Researcher: The target is a GCN5-related N-acetyltransferase from Flavobacteriales: MEIRIELQENDQQKEFFLYDGDKKIGELTFSVKDGYMIINHTGVNVEYRGQGLAEKLVLKGIDYAKENNLKIRPYCSYVSNYMMKHPEYQDIL

The starting minibinder is: MSEEQLKEWAKLLIYQIKEEGYKGKNDPKEFDEEYFIDKLDLNFDYNNLEELEYIKEFAESDKEIKSNKEIYKIIKEQLDKRIKELRQ

The predicted pose of the binder on its target:
Amino acid sequence: MEIRIELQENDQQKEFFLYDGDKKIGELTFSVKDGYMIINHTGVNVEYRGQGLAEKLVLKGIDYAKENNLKIRPYCSYVSNYMMKHPEYQDIL
Amino acid sequence: MSEEQLKEWAKLLIYQIKEEGYKGKNDPKEFDEEYFIDKLDLNFDYNNLEELEYIKEFAESDKEIKSNKEIYKIIKEQLDKRIKELRQ
Repeated sequence: MEIRIELQENDQQKEFFLYDGDKKIGELTFSVKDGYMIINHTGVNVEYRGQGLAEKLVLKGIDYAKENNLKIRPYCSYVSNYMMKHPEYQDIL
Repeated sequence: MSEEQLKEWAKLLIYQIKEEGYKGKNDPKEFDEEYFIDKLDLNFDYNNLEELEYIKEFAESDKEIKSNKEIYKIIKEQLDKRIKELRQ
């Protein structure tokens, strides 16, 4: 299993795609507006769950926000759930 | 988290997932059951047994959640599935 995350973007939104080799197995969807990283979707293919892969996507999103001096608006339940349990990220909300 | 914080957290999480079911990925006109089930599964995969038991207690006692039999049934099925997995 060769896990990697790649950023892809178009005019309206950006996505971190999660890959196992050449197979896309998940995504985190967001947009950037007015100093905010607005995360509206996190997904991992059902057969790949239970391995901490959704967490890898969230951590990549947090790193992106920090690298770009953005605050996070967690409009998806997973990111909200994750950050609520991790008070060390309170300062970027 | 304290017991009081866990109870409030369980409420907030379930209501946020329910809201996602109504908004869906593409903002459908009606409740997106498939998206709701997927979000429950994704979130519960992250939660530990103690957290899942607080969510279950909330879902079993909350008047608003229980008033919608289909939503309640889906939540209960996903919780019971994940709790069973963790206890094995």

Modeller: Every structure and outcome here is a computed prediction, untested by experiment.

Researcher: In which direction do the binder mutations E20S/K25M push predicted binding?

Modeller: Sharply downward. Binder Glu20, in helix 1, rests against target Cys76 and hydrogen-bonds to the backbone and side chain of target Ser77. Serine, probably too short, keeps none of this. Position 25 makes no lasting contact either way, so Glu20 seems the costlier loss.

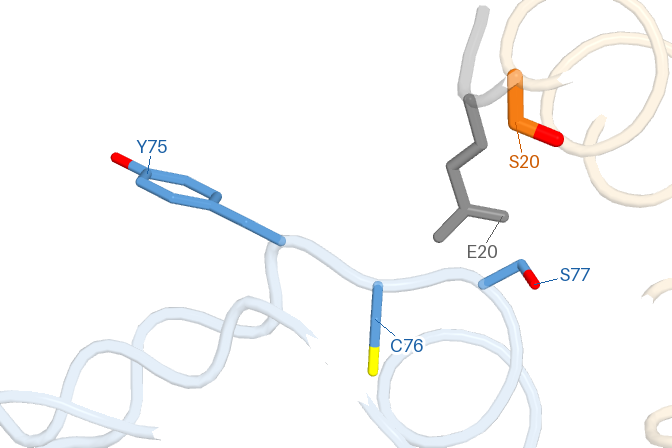
E20S beside target Tyr75, Cys76 and Ser77, with the old side chain gray, the new orange and target residues blue. Dashes in these pictures mark polar contacts in a single prediction; a bond that most other predictions lack is treated as absent in the text.

Researcher: Should Q16S/E20H/Y46F be considered a downgrade?

Modeller: Yes, a large predicted downgrade. Binder His20 touches target Ser77 without glutamate's hydrogen bonds, and binder Ser16 bonds to target Asn81 instead of Ser80. Binder Phe46 keeps the ring's packing but lacks the hydroxyl that bonded to target His86. Any of these could contribute.

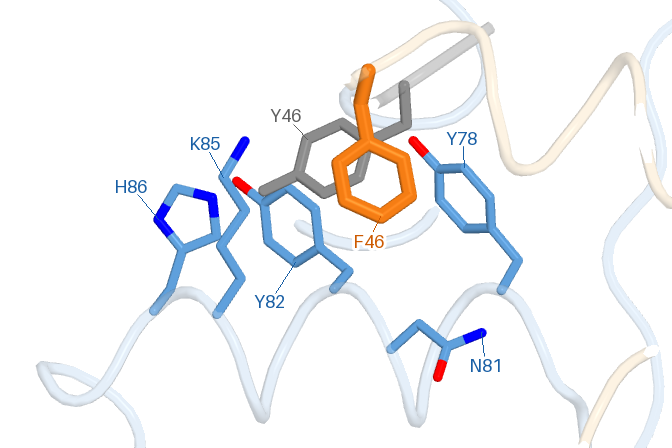
Y46F among target Tyr78, Asn81, Tyr82, Lys85 and His86.

Researcher: How do you rate Q16M/E19N for binding?

Modeller: Beneficial, by prediction, and it becomes the incumbent, the design later steps build on. Binder Met16 trades a hydrogen bond to target Ser80 for packing across Cys76, Ser77 and Ser80. A flexible nonpolar chain may suit that patch, though E19N, without lasting target contact, could also help.

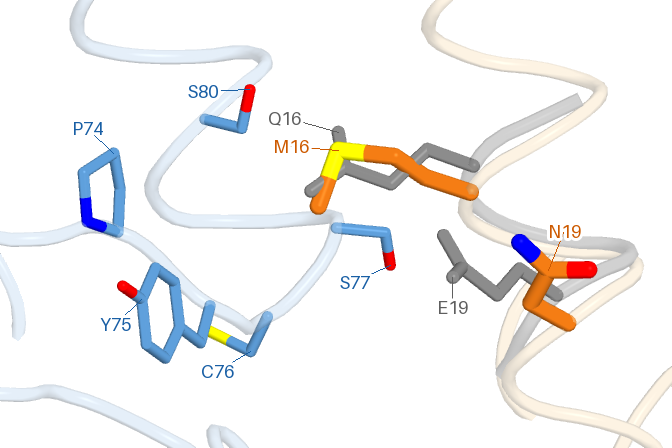
Q16M/E19N with target Cys76, Ser77 and Ser80.

Researcher: Does I17Q/D38Q improve or worsen binding?

Modeller: It greatly worsens predicted binding. Binder Asp38, in helix 2, forms a salt bridge and a backbone hydrogen bond with target Arg49, whereas neutral glutamine merely leans against it. Binder position 17 only grazes target Ser77 either way, though a polar residue there might unsettle the fold.

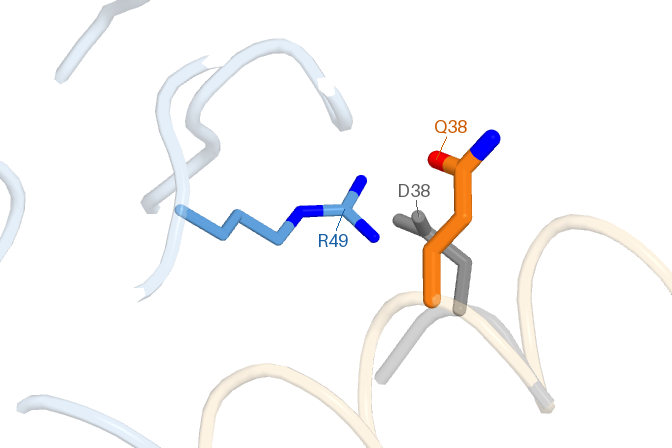
D38Q beside target Arg49.

Researcher: Does E20T reduce affinity?

Modeller: Yes, predicted affinity falls steeply, and the binder cannot be placed reliably. Threonine presumably lacks the reach and charge that let binder Glu20 engage target Ser77.

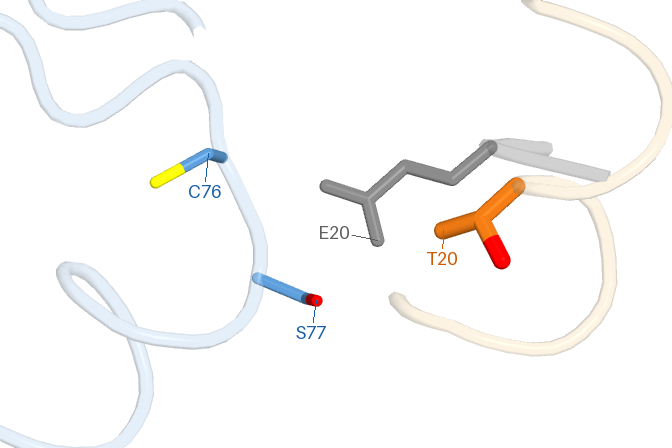
E20T near target Cys76 and Ser77.

Researcher: Which way does K39Q move binding?

Modeller: Downward, in the prediction. Glutamine keeps binder Lys39's hydrogen bond to the backbone of target Thr42 but drops the one to His41. That loss, or the missing charge, may outweigh contacts gained elsewhere.

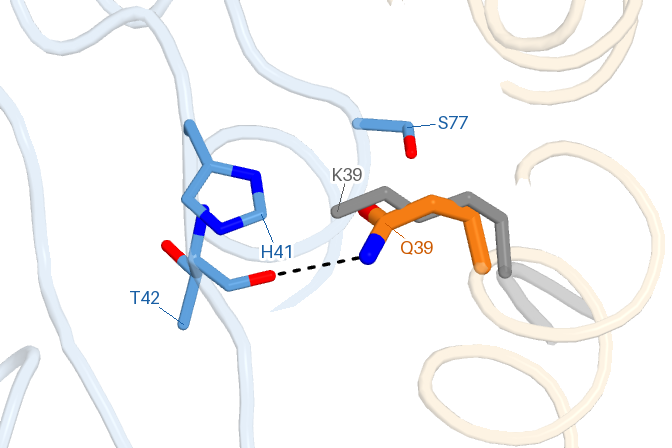
K39Q with target His41, Thr42 and Ser77.

Researcher: Is F31L/I55V a downgrade from the incumbent?

Modeller: Yes, a severe predicted one, leaving the binding arrangement uncertain. Neither binder Phe31, in a loop, nor Ile55, in helix 3, touches the target consistently, so contacts don't explain it. Smaller side chains may loosen the binder's own packing.

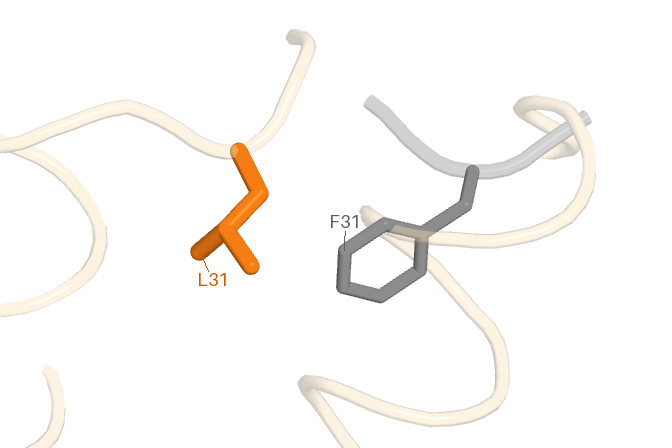
F31L overlaid on the incumbent's pose, with no target residue close enough to draw.

Researcher: Rate L42K/N47Y as a change to binding.

Modeller: Very harmful, by prediction, with no dependable placement. Binder Leu42 sits against target Arg49 and Tyr78, where lysine would bring like charges together. Tyrosine may also break the hydrogen bond from the binder's loop residue Asn47 to target Asn81.

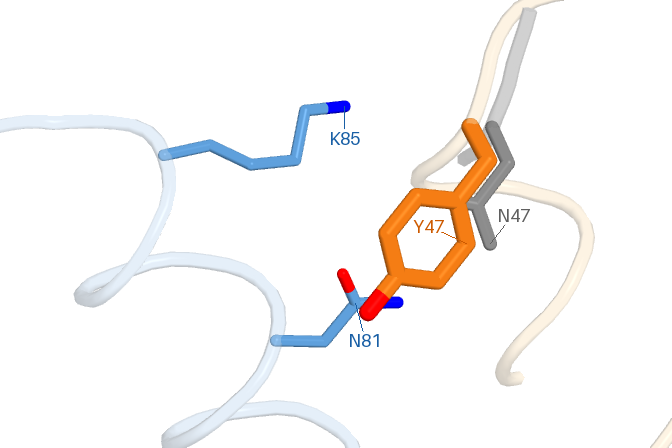
N47Y overlaid on the incumbent's pose, near target Asn81 and Lys85.

Researcher: Can you tell me whether D38Q/N43T/E51D improves or worsens binding?

Modeller: Modelled binding is much worse. Binder Gln38 again loses the salt bridge to target Arg49. Binder Thr43 still bonds to target Ser77, but bonds to Asn81 only through its own backbone. Binder Asp51 keeps the salt bridge to target Lys85 without glutamate's packing. Their shares cannot be separated.

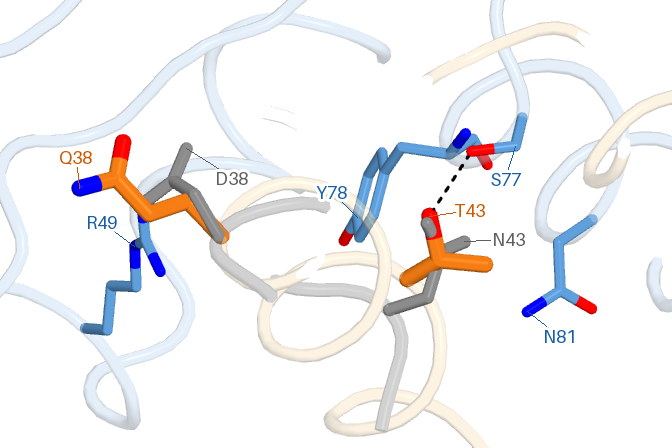
N43T and D38Q with target Arg49, Ser77, Tyr78 and Asn81.

Researcher: Does N47D/E51L lower affinity?

Modeller: Yes, expected affinity drops heavily, and no trustworthy complex emerges. Leucine cannot replace binder Glu51's salt bridge to target Lys85, and aspartate lacks the amide that binder Asn47 may need for bonding to target Asn81.

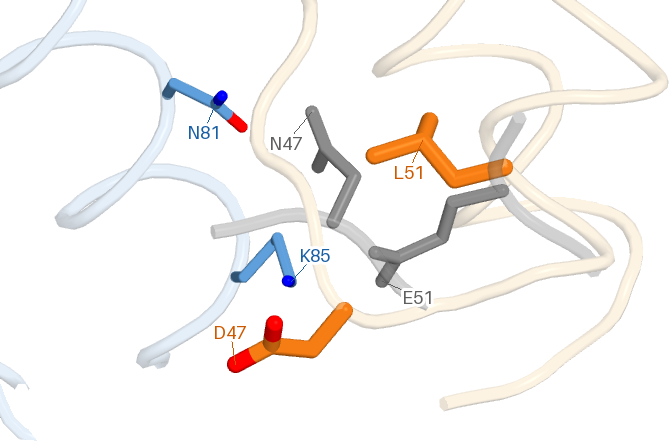
N47D/E51L overlaid on the incumbent's pose, beside target Asn81 and Lys85.

Researcher: In which direction does M16S/L42W/Y46H push binding?

Modeller: Far downward, by prediction, with the placement unresolved. Serine probably forfeits binder Met16's packing, and tryptophan may crowd target Arg49 and Tyr78. Histidine may underfill binder Tyr46's site among target Tyr78, Asn81, Tyr82 and Lys85.

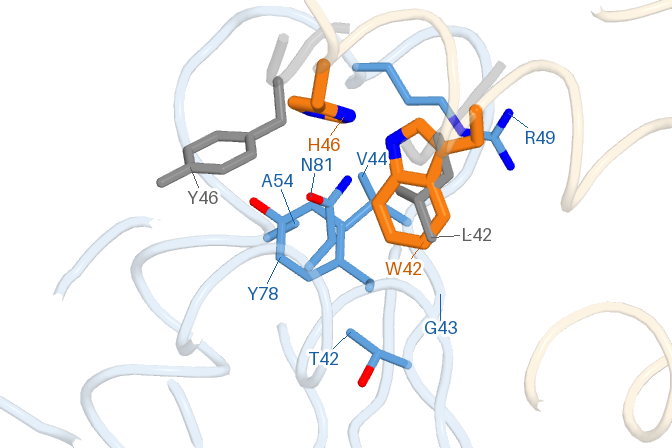
L42W and Y46H with target Thr42, Arg49, Tyr78 and Asn81.

Researcher: Should we count L12I/K18I/K39R as a downgrade?

Modeller: No, it is a predicted upgrade and the new incumbent. Binder Arg39 keeps the bond to target Thr42's backbone, but loses His41 and approaches the like-charged Arg49. Neither new isoleucine makes lasting target contact. Binder Tyr46 gains packing against target Glu55, while binder Trp9 loses its bond to target Asn81. These mixed changes don't clearly explain the gain.

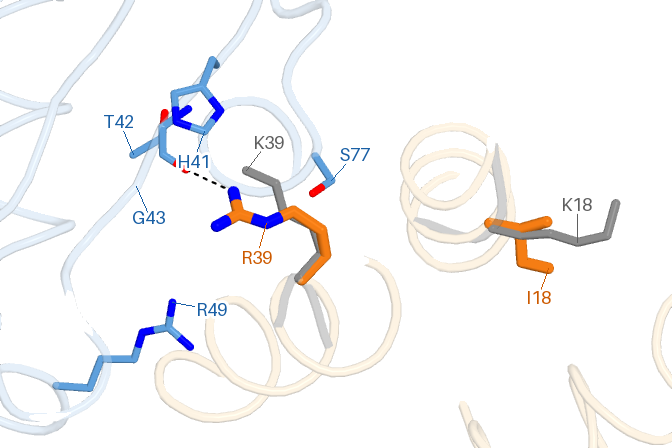
K39R and K18I with target His41, Thr42 and Arg49.

Researcher: What is your rating of N43L?

Modeller: Very harmful to predicted binding. Binder Asn43, in helix 2, hydrogen-bonds to target Ser77 and Asn81. Leucine is similar in size and touches both but bonds to neither, suggesting that filling this polar site is not enough.

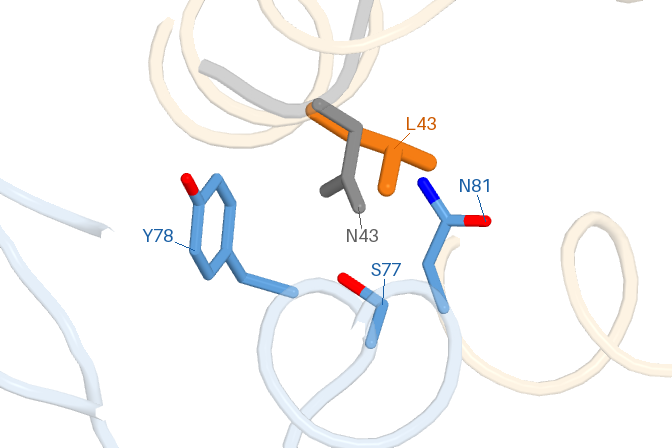
N43L among target Ser77, Tyr78 and Asn81.

Researcher: Can you tell me whether M16Q/A59L improves or worsens binding to the target?

Modeller: It worsens it, as modelled. Binder Gln16 regains its hydrogen bond to target Ser80 but gives up methionine's broader packing. That fits a preference for methionine, although A59L, in helix 3 without lasting target contact, may share the cost.

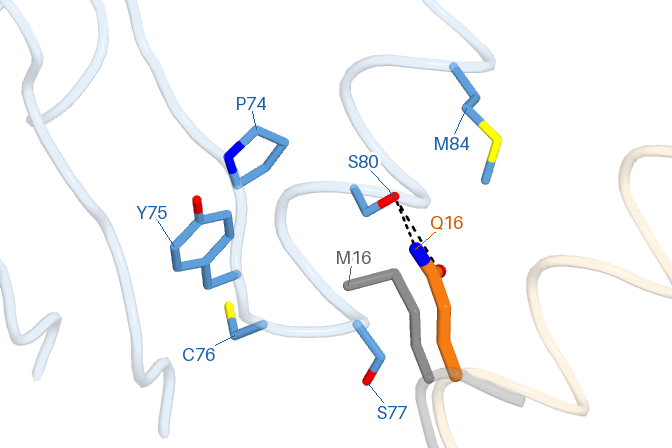
M16Q beside target Cys76, Ser77 and Ser80.

Researcher: Does E20F/N43F/E51P reduce affinity?

Modeller: Yes, the predicted reduction is large, with no reliable bound structure. Phenylalanine side chains cannot supply the hydrogen bonds to target Ser77 and Asn81. Proline removes the charge facing target Lys85 and may distort binder helix 3.

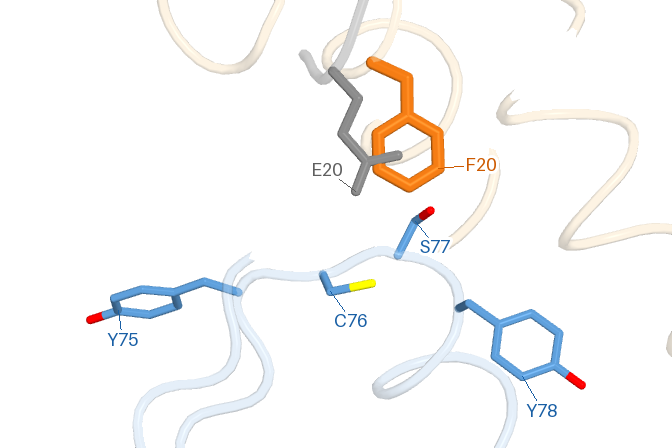
E20F overlaid on the incumbent's pose, near target Cys76, Ser77 and Tyr78.

Researcher: Which way does W9M push binding?

Modeller: Upward, by prediction, so it becomes the incumbent. At binder position 9, in helix 1, both side chains lie against target Met84, so the contacts give no clear reason. The slimmer, flexible methionine may simply fit more comfortably.

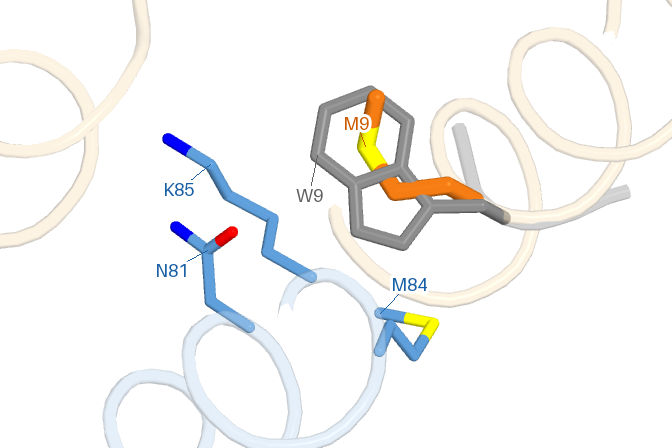
W9M with target Asn81, Met84 and Lys85.

Researcher: Would I12L be a downgrade from the incumbent?

Modeller: No, it is predicted to be essentially a lateral move, and the incumbent stays. Binder Ile12 now rests on target Met84, which leucine only brushes, so this contact seems to matter little.

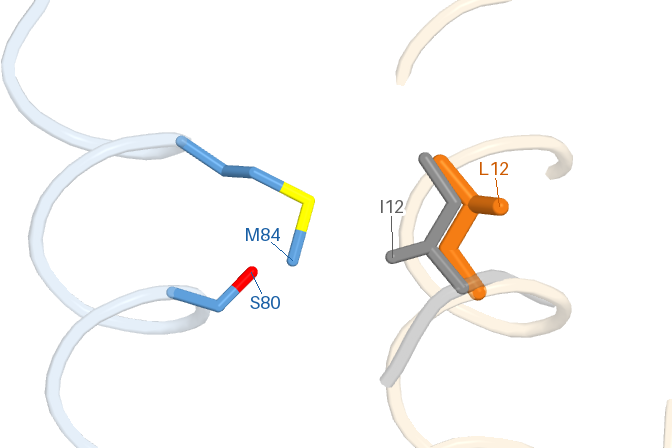
I12L near target Ser80 and Met84.

Researcher: How would you rate N43A?

Modeller: Very harmful to computed binding. Binder Ala43 holds target Asn81 only by a backbone hydrogen bond, losing asparagine's side-chain bonds and its packing against target Ser77 and Tyr78. As with leucine, the missing amide is the likely cause.

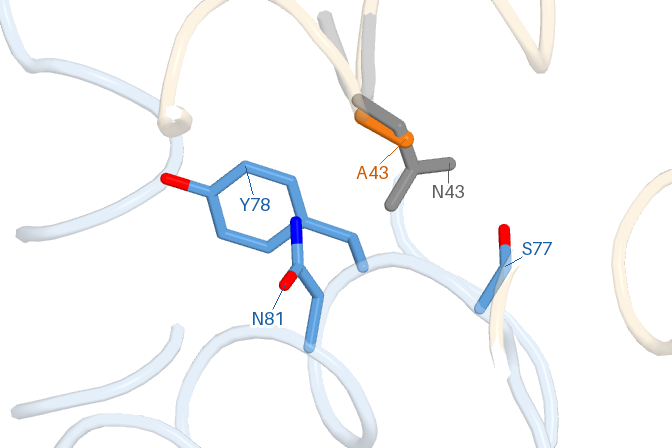
N43A beside target Ser77, Tyr78 and Asn81.

Researcher: Which design is best overall?

Modeller: The one carrying W9M/L12I/Q16M/K18I/E19N/K39R. It is predicted to bind far better than the start, with a confidently modelled interface: MSEEQLKEMAKILIYMIINEGYKGKNDPKEFDEEYFIDRLDLNFDYNNLEELEYIKEFAESDKEIKSNKEIYKIIKEQLDKRIKELRQ

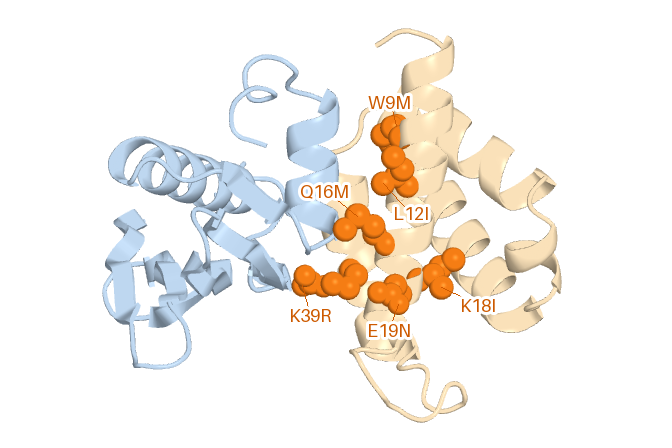
The final complex, with the target pale blue, the binder pale orange and side chains changed from the start as orange spheres.

Researcher: What does this target want from a binder?

Modeller: The predictions favor precise hydrogen bonding around target Ser77 and Asn81, supplied by the long carboxylate of binder Glu20 and the amide of Asn43. Single mutations at either position are very costly.

Along binder helix 1 they favor flexible nonpolar packing: methionine at position 9 against target Met84 and, less certainly, at position 16 across target Cys76, Ser77 and Ser80. At binder position 39, near target Thr42, lysine beats glutamine, and arginine appears compatible.

Combined mutations suggest keeping binder Asp38 and Glu51 as acidic partners for target Arg49 and Lys85. They likewise support binder Leu42 as a medium-sized nonpolar residue against target Tyr78, binder Tyr46 as a ring whose hydroxyl reaches target His86, and binder Asn47 as an amide beside target Asn81.

The predictions disfavor shortening the polar anchors or making them nonpolar, and probably also neutralizing the salt bridges or shrinking residues that may support the binder's own fold.